# Editing a minibinder against a TusA family sulfurtransferase

The target is a sulfurtransferase TusA family protein from Priestia filamentosa.

Target sequence: MIQANVVLDAKGLACPMPVVKTKKKMNDLANGEVLEIQATDKGSTADLQAWAKNTGHEYLGTETEGDILHHFLRKGGVDLSEQTTSIPEISLEEFKKKVESDTPL

Starting binder sequence: SPKFRRLSAAERRELRRELIEFGMDMYRIMRARQGGRPVSFAELRYVGMLQVHVYLGVDDYDAELPDAYQRIVDSAVRIVLRRLQ

The two are predicted to dock like this:
Amino acid sequence: MIQANVVLDAKGLACPMPVVKTKKKMNDLANGEVLEIQATDKGSTADLQAWAKNTGHEYLGTETEGDILHHFLRKGGVDLSEQTTSIPEISLEEFKKKVESDTPL
Amino acid sequence: SPKFRRLSAAERRELRRELIEFGMDMYRIMRARQGGRPVSFAELRYVGMLQVHVYLGVDDYDAELPDAYQRIVDSAVRIVLRRLQ
């Protein structure tokens, strides 16, 4: 069984919601960390594979438990040829601040 | 709902950029799933609306967004369709 650093619950959500939530959750991961996405929509497998490929993440596989699909993606995004693999992506903190930044009127 | 406050111009630009980027990814995915049939404005708009719900932390995905957010989504969708169709 693949070990994940972070688990995202997307059970009961139809396409495209597993991908939408995965995109947001990736901001919480560091490069090289593994996200497990738990989904029930059978279309989520192809969607997440394609999305990971388009965005530079790695699709590691899917494990099935009854109706639950356990997808595993590894966060990518920086050149790993050097020991600077921890170069930050946009952080969850930056994203949250943008969402919570109100314009008072 | 506490997350439906007015966005600054910078925030609107950032949200639209995110919507365009993800919208282009999803257009390609959805088109492939549909055997090459073009993705409609309505189909891609639905994706953008869901993305805004997630962006704002609104768990009720059926909740209607304020007009200002809907206009940003519509703008982004038009740009995606112009680029990919």
């Amino acid at each position: 069984m693949i070990q994940a650093n972070v688990v995202l619950d997307a059970k009961g959500l139809a396409c495209p919601m597993p991908v939408v939530k995965t995109k947001k959750k990736m901001n919480d991961l560091a490069n090289g960390e593994v996200l497990e996405i738990q989904a029930t929509d059978k279309g989520s497998t192809a969607d997440l594979q394609a999305w990971a490929k388009n965005t530079g993440h790695e699709y590691l596989g899917t494990e099935t438990e009854g109706d639950i699909l356990h997808h595993f993606l590894r966060k990518g995004g920086v050149d790993l040829s050097e020991q600077t693999t921890s170069i930050p992506e946009i952080s969850l903190e930056e994203f949250k601040k943008k969402v919570e930044s109100d314009t008072p009127l | 709902s506490p997350k439906f406050r007015r966005l600054s111009a910078a925030e609107r630009r950032e949200l639209r950029r995110e919507l365009i980027e993800f919208g282009m990814d999803m257009y390609r995915i959805m088109r492939a799933r549909q055997g090459g049939r073009p993705v409609s404005f309505a189909e891609l708009r639905y994706v953008g609306m869901l993305q805004v719900h997630v962006y704002l932390g609104v768990d009720d995905y059926d909740a209607e967004l304020p007009d200002a957010y809907q206009r940003i989504v519509d703008s982004a969708v038009r740009i995606v369709l112009r680029r990919l169709q």

Every structure and effect on binding described here was computed, not measured in an experiment.

## Mutant 1: Phe22→Trp and Met26→Tyr

In the first helix of the starting binder, the initial reference, Phe22 lay against the target's Val19, Val20, Lys23 and Trp51, and Met26 against its Val19. After Phe22→Trp and Met26→Tyr, the binder showed a large loss in predicted affinity, and the pair was dropped. It could not be placed reliably on the target, perhaps because one or both larger side chains crowded this mostly nonpolar patch.

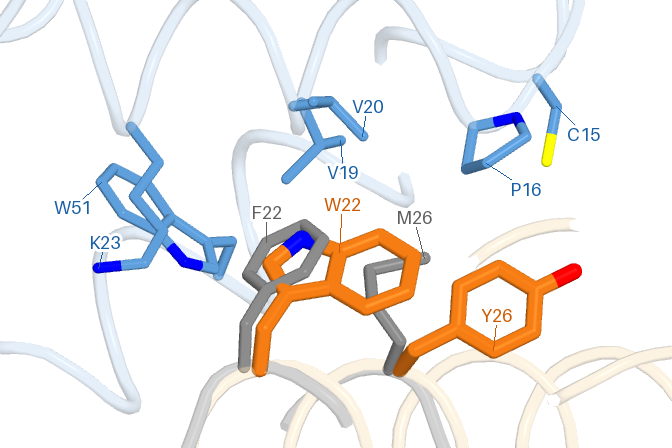
Phe22→Trp and Met26→Tyr on the reference pose near target Val19, Val20, Lys23 and Trp51, with old side chains gray, new ones orange and target residues blue. Here and below, any dashes link polar atoms that lie close in one sampled model; the text follows the consensus of the predictions, so the two can differ.

## Mutant 2: Leu7→His

The binder's Leu7, in a loop, had no lasting contact with the target. Introduced into the reference, Leu7→His produced essentially no change in predicted binding and was not kept. The pose moved, but histidine also stayed clear of the target.

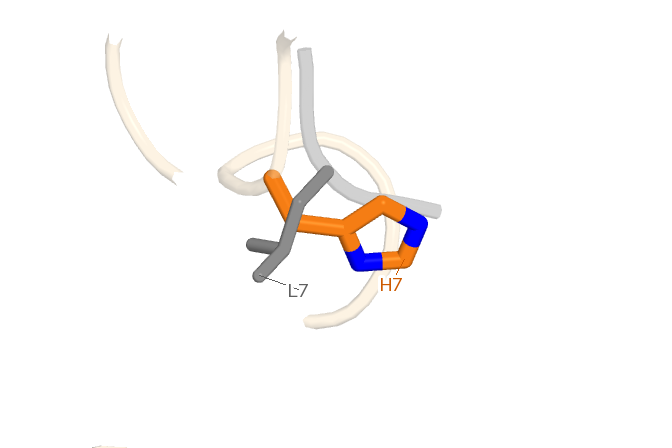
Leu7→His, with no target residue near enough to draw.

## Mutant 3: Glu21→Tyr and Phe22→Gln

The binder's Glu21 only grazed target Lys23, while Phe22 covered the nonpolar patch. Versus the reference, Glu21→Tyr with Phe22→Gln was predicted to bind far worse and was discarded.

Tyr21 found no stable partner, and Gln22 merely brushed target Lys23. In the shifted pose, binder Asp25 replaced Glu18 as that lysine's partner, and Met26 reached target Pro16 and Val20, but Ile29 left target Ala50 and Trp51. Lost nonpolar cover is a plausible cause, though neither edit was tested alone.

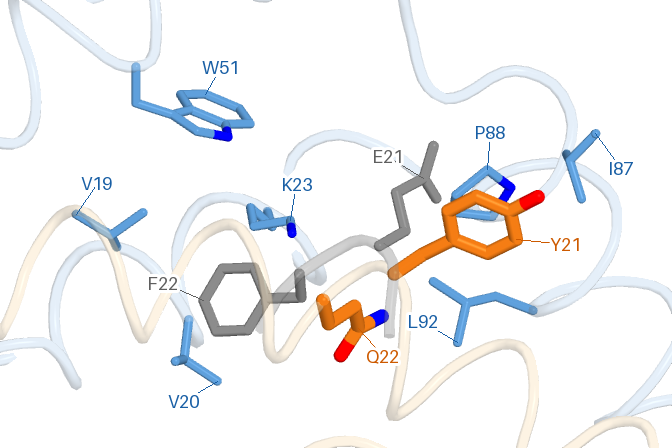
Glu21→Tyr and Phe22→Gln near target Val19, Val20, Lys23 and Trp51.

## Mutant 4: Ser8→Ala and Ser75→Asp

Neither binder serine, Ser8 in a loop or Ser75 in the third helix, touched the target consistently. The variant with Ser8→Ala and Ser75→Asp may well bind more tightly, by the prediction, and it became the reference. The contacts do not explain why: both new residues stayed off the target, and the shifted pose lost binder Glu18's salt bridge to target Lys23.

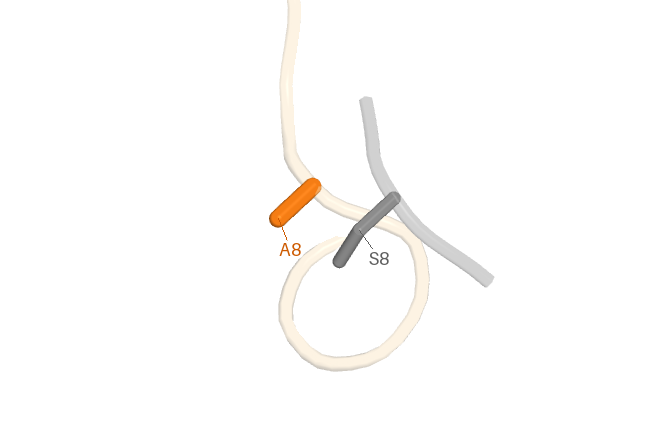
Ser8→Ala, with no target residue near enough to draw.

## Mutant 5: Tyr55→Trp

Tyr55, in the binder's second helix, lightly touched target Lys24. Where Tyr55→Trp was made, predicted affinity fell steeply, so tyrosine stayed. No trustworthy pose emerged, and the larger double ring may fit poorly at this edge of the interface.

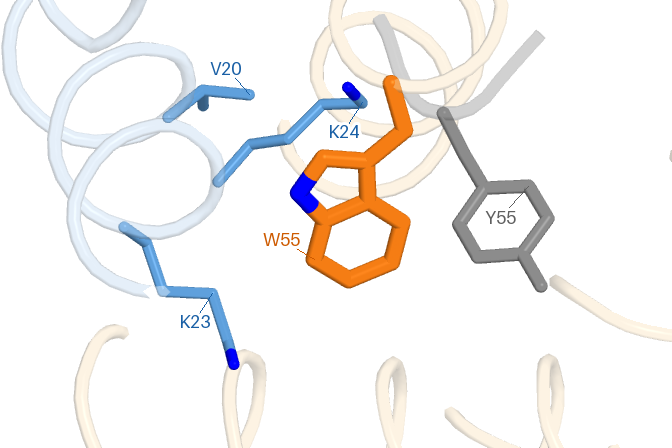
Tyr55→Trp on the reference pose near target Val20, Lys23 and Lys24.

## Mutant 6: Phe22→Leu and Met24→Glu

The binder's Phe22 still lay on target Val19, Val20, Lys23 and Trp51, whereas Met24 made no regular contact. After Phe22→Leu and Met24→Glu, the binder showed a gain in predicted affinity, and this mutant became the reference.

Leu22 touched only target Val20 and Lys23, and Glu24 stayed off the target. Binder Glu18 and Glu21 now formed salt bridges with target Lys23, and Asp25 hydrogen-bonded to target Trp51, although Tyr61 lost its hydrogen bond to target Lys21. A smaller, still nonpolar residue may have let the acidic neighbors approach, but the added negative charge could also have helped on this lysine-rich face.

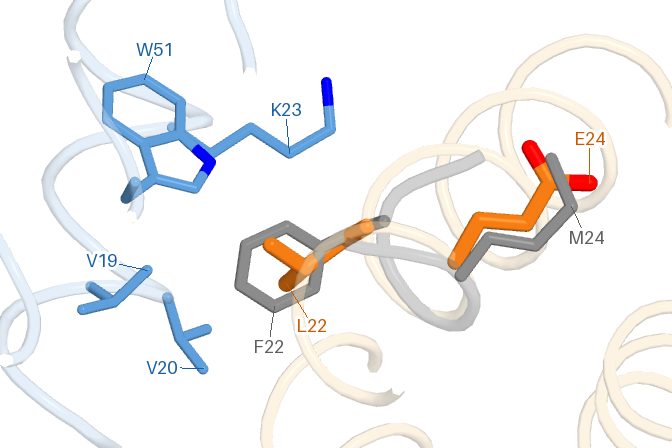
Phe22→Leu and Met24→Glu near target Val19, Val20, Lys23 and Trp51.

## Mutant 7: Glu18→Leu and Arg33→Trp

These residues made salt bridges from the binder's first helix, Glu18 to target Lys23 and Arg33 to target Asp47. Together, Glu18→Leu and Arg33→Trp produced a large loss in predicted binding and were rejected. The model settled on no dependable pose, plausibly because neither replacement can pair with a charge.

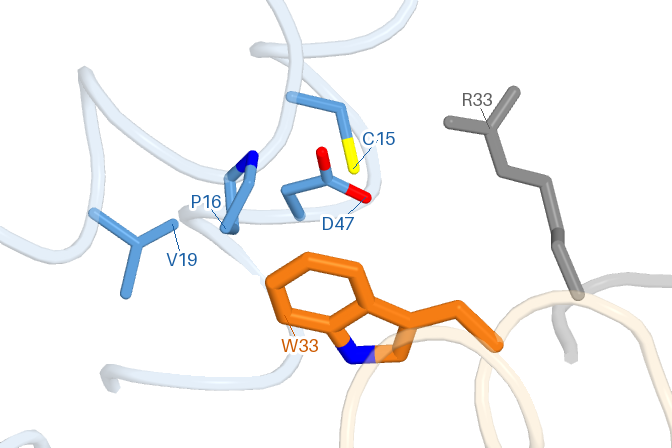
Arg33→Trp near target Cys15, Pro16, Val19 and Asp47.

## Mutant 8: Tyr55→Trp

In the reference now carrying Leu22 and Glu24, binder Tyr55 still just skimmed target Lys24. Versus this reference, Tyr55→Trp was predicted to bind far worse and was again left out. This time Trp55 rested against that lysine, but the pose moved. The extra bulk may have displaced the binder, so a closer local contact need not mean a better design.

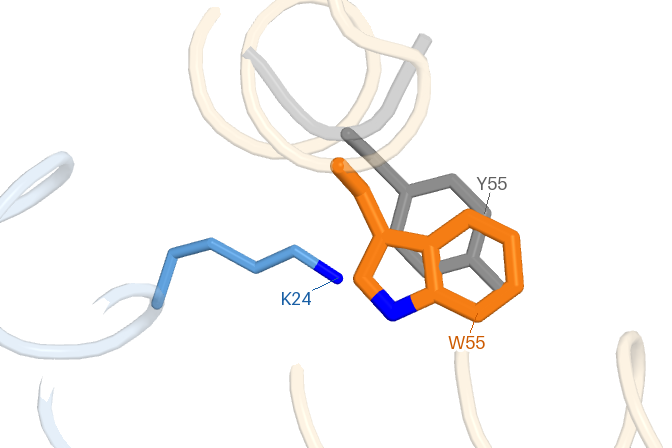
Tyr55→Trp beside target Lys24.

## Mutant 9: Gln51→Phe

Gln51, in the binder's second helix, rested on target Val20. Taken alone, Gln51→Phe was predicted to tighten binding, and it entered the reference.

Phe51 spanned target Val20, Lys23 and Lys24. Lysine has a long hydrocarbon stem beneath its charged tip, so the ring probably found a continuous nonpolar surface across the valine and the stems. Binder Tyr55 also settled onto target Lys24, and Glu18 hydrogen-bonded to target Asn27. Meanwhile, Leu22 left target Val20, and Asp25 lost its hydrogen bond to target Trp51.

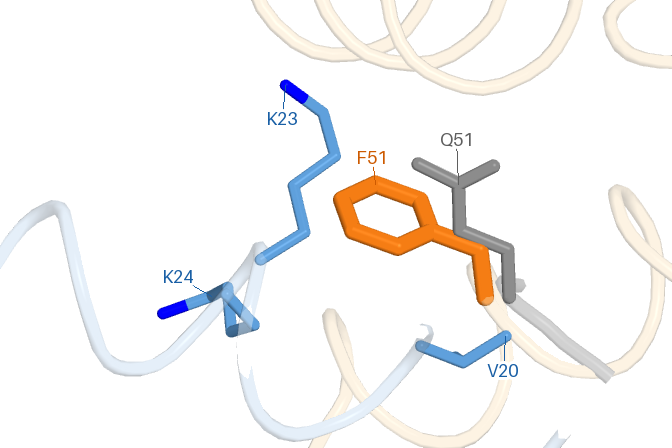
Gln51→Phe among target Val20, Lys23 and Lys24.

## Mutant 10: Leu22→Lys and Tyr55→Phe

Binder Leu22 lay along target Lys23, and Tyr55 along target Lys24. Where Leu22→Lys and Tyr55→Phe were made, predicted affinity plunged, and neither was retained. The pose was too uncertain to read. Repulsion between the new lysine and target Lys23 is a reasonable guess, but losing the tyrosine hydroxyl may also have mattered.

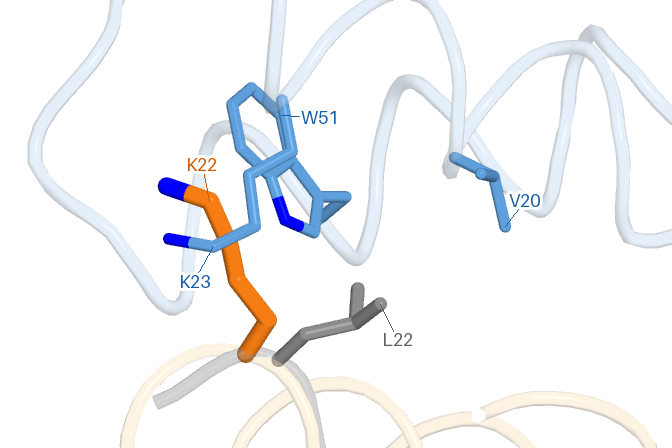
Leu22→Lys on the reference pose near target Val20, Lys23 and Trp51.

## Mutant 11: Phe51→Glu and Asp75→Ser

Binder Phe51 covered target Val20, Lys23 and Lys24, while Asp75 had no persistent contact. After Phe51→Glu and Asp75→Ser, the binder showed a large loss in predicted affinity, and the reference stood.

Glu51 kept target Val20 and made a salt bridge with Lys23, but no longer reached Lys24. Binder Leu22 and Tyr46 gained packing, while Glu18, Val54 and Tyr55 lost their respective contacts with target Asn27, Lys21 and Lys24. The charge pair apparently could not replace the ring, though Ser75, still off the target, may share the blame.

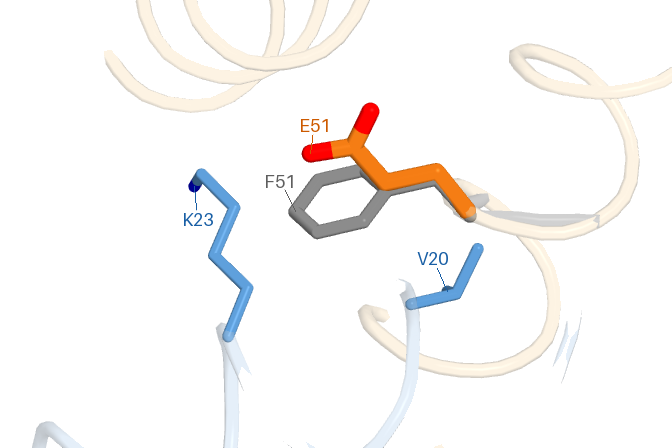
Phe51→Glu near target Val20 and Lys23.

## Mutant 12: Glu18→Asp and Arg33→Asp

Binder Glu18 hydrogen-bonded to target Asn27, and Arg33 paired with target Asp47. Introduced into the reference, Glu18→Asp and Arg33→Asp produced a loss in predicted binding and were set aside. Asp18 preserved the hydrogen bond and leaned on target Lys23. Asp33, however, put a negative charge near target Asp47, making repulsion the likelier cause.

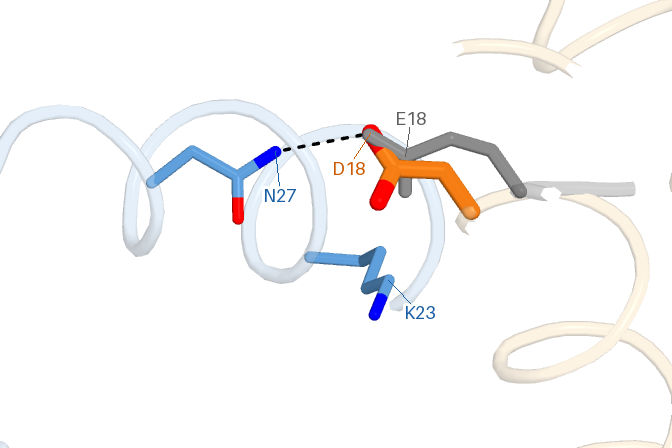
Glu18→Asp near target Lys23 and Asn27.

## Mutant 13: Glu18→Pro

The binder's Glu18 reached target Asn27 from within the first helix. Versus the reference, Glu18→Pro was predicted to bind far worse, so glutamate remained. Pro18 hardly touched target Lys23 and offered Asn27 no hydrogen bond. Proline also lacks the backbone amide hydrogen that a helix relies on, so it may have distorted the scaffold.

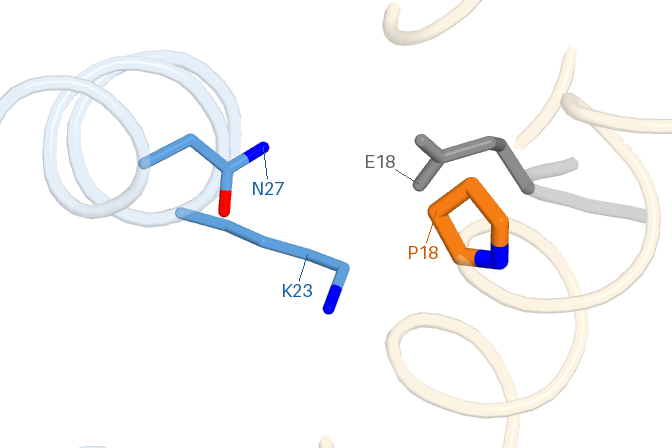
Glu18→Pro near target Lys23 and Asn27.

## Mutant 14: Glu21→Thr and Leu22→Trp

Both binder residues met target Lys23, Glu21 through a salt bridge and Leu22 through packing. The variant with Glu21→Thr and Leu22→Trp was expected to bind much less tightly and was not pursued. No reliable pose was found. Threonine cannot supply the charge, and tryptophan may be too bulky here, as mutant 1 also suggested.

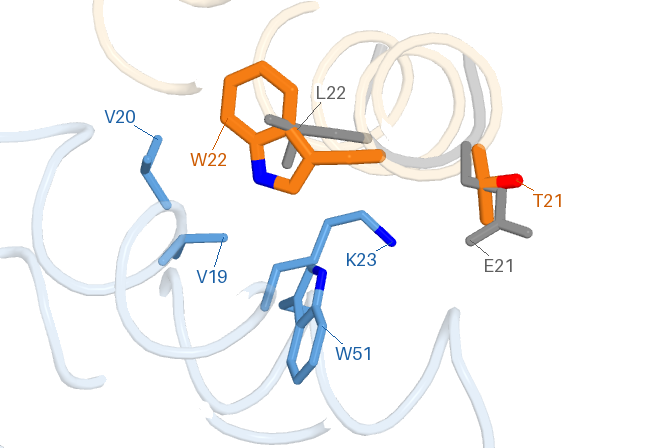
Glu21→Thr and Leu22→Trp on the reference pose near target Val19, Val20, Lys23 and Trp51.

## Mutant 15: Glu18→Tyr and Tyr61→Leu

Binder Glu18 held target Asn27, and Tyr61, in a loop, rested on target Met17. Where Glu18→Tyr and Tyr61→Leu were made, computed affinity dropped sharply, and both were abandoned. With no credible pose, a lost polar contact and reduced cover of the methionine both remain possible explanations.

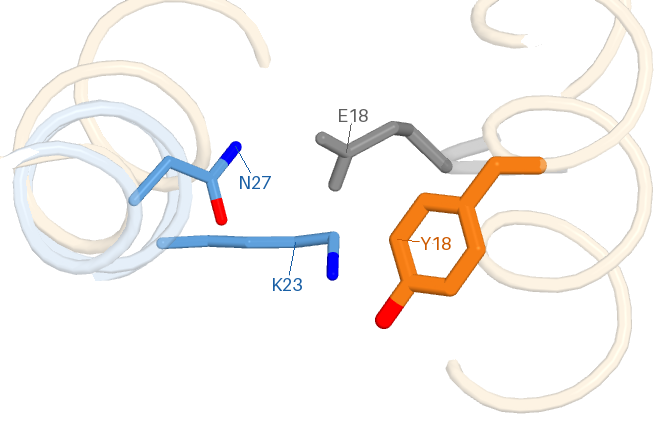
Glu18→Tyr on the reference pose near target Lys23 and Asn27.

## Mutant 16: Glu18→Asp and Glu21→Lys

Binder Glu18 and Glu21 engaged target Asn27 and Lys23, respectively. After Glu18→Asp and Glu21→Lys, the binder showed a loss in predicted affinity, leaving the reference unchanged. Asp18 kept the hydrogen bond and both packed and formed a salt bridge with target Lys23. Lys21 only glanced off target Lys23, Asp79 and Glu82. The charge reversal seems the likelier culprit, although Asp18 was never tested alone.

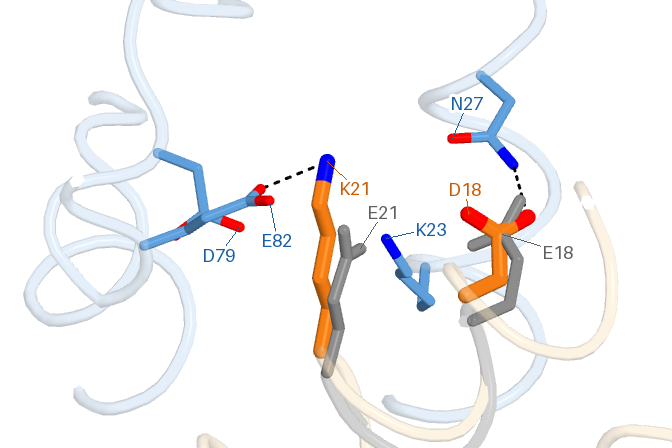
Glu18→Asp and Glu21→Lys near target Lys23, Asn27, Asp79 and Glu82.

## Mutant 17: Phe51→Tyr

The binder's Phe51 sat across target Val20, Lys23 and Lys24. Introduced into the reference, Phe51→Tyr left predicted binding about the same, and phenylalanine was kept. Tyr51 touched the same residues, suggesting that the ring does the work and the hydroxyl is simply tolerated.

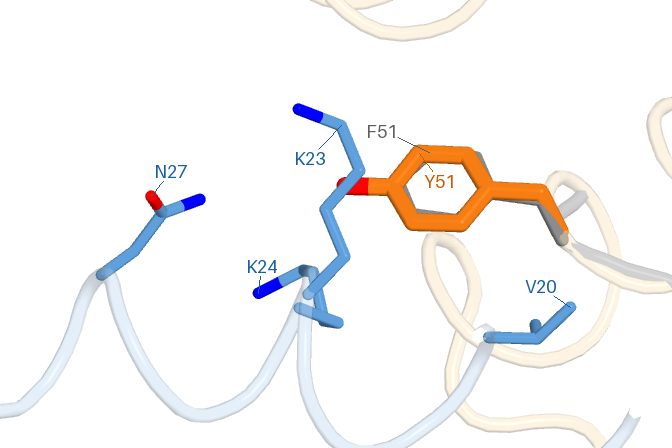
Phe51→Tyr near target Val20, Lys23, Lys24 and Asn27.

## Mutant 18: Arg33→Gly and Val54→Ser

Binder Arg33 paired with target Asp47, and Val54, in the second helix, nestled against target Val20, Lys21 and Lys24. Versus the reference, Arg33→Gly with Val54→Ser was predicted to bind far worse and was discarded. No convincing pose remained. Glycine removes the charge and tends to loosen helices, while serine gives up nonpolar bulk, so either could be responsible.

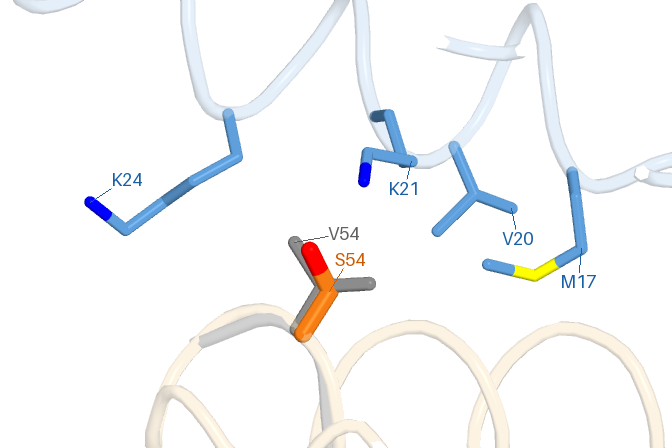
Val54→Ser on the reference pose near target Met17, Val20, Lys21 and Lys24.

## The final design

Mutant 9 was the best overall, carrying Ser8→Ala, Phe22→Leu, Met24→Glu, Gln51→Phe and Ser75→Asp. It was predicted to bind far better than the starting binder, with a confidently modelled interface.

Final binder sequence: SPKFRRLAAAERRELRRELIELGEDMYRIMRARQGGRPVSFAELRYVGMLFVHVYLGVDDYDAELPDAYQRIVDDAVRIVLRRLQ

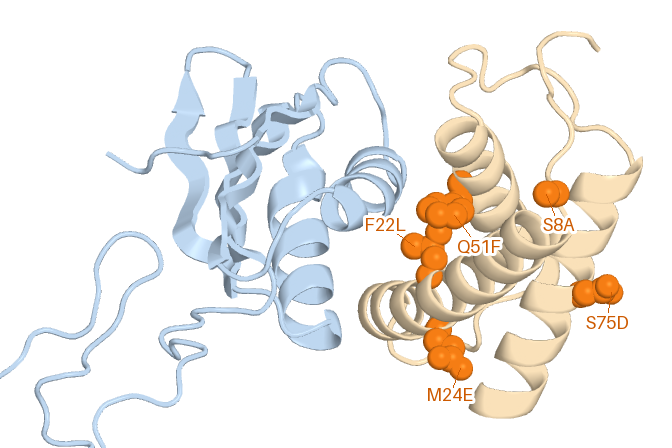
The final complex, with the target pale blue, the binder pale orange and changed side chains as orange spheres.

## What this target wants from a binder

The predictions favored a nonpolar center built from two binder helices. The clearest preference was for phenylalanine or tyrosine at position 51, across target Val20, Lys23 and Lys24, with Val54 and Tyr55 packed alongside. Position 22 seemed to suit a medium-sized nonpolar residue such as leucine, though it never changed alone. Binder Met26 covered target Val19, while Asp25 and Ile29 met target Trp51. Val47, Leu50 and Tyr61 together covered target Pro16 and Met17. Of these supporting residues, Asp25, Ile29, Val47 and Leu50 were never varied.

Around that center, the predictions favored complementary polar groups: Glu18 toward target Asn27, Glu21 against target Lys23, and Arg33 against target Asp47. They argued most directly against tryptophan at binder position 55 and proline at 18. Paired edits also cautioned against bulky or polar residues at 22, reversed charges at 21 or 33, and trading the ring at 51 for a salt bridge.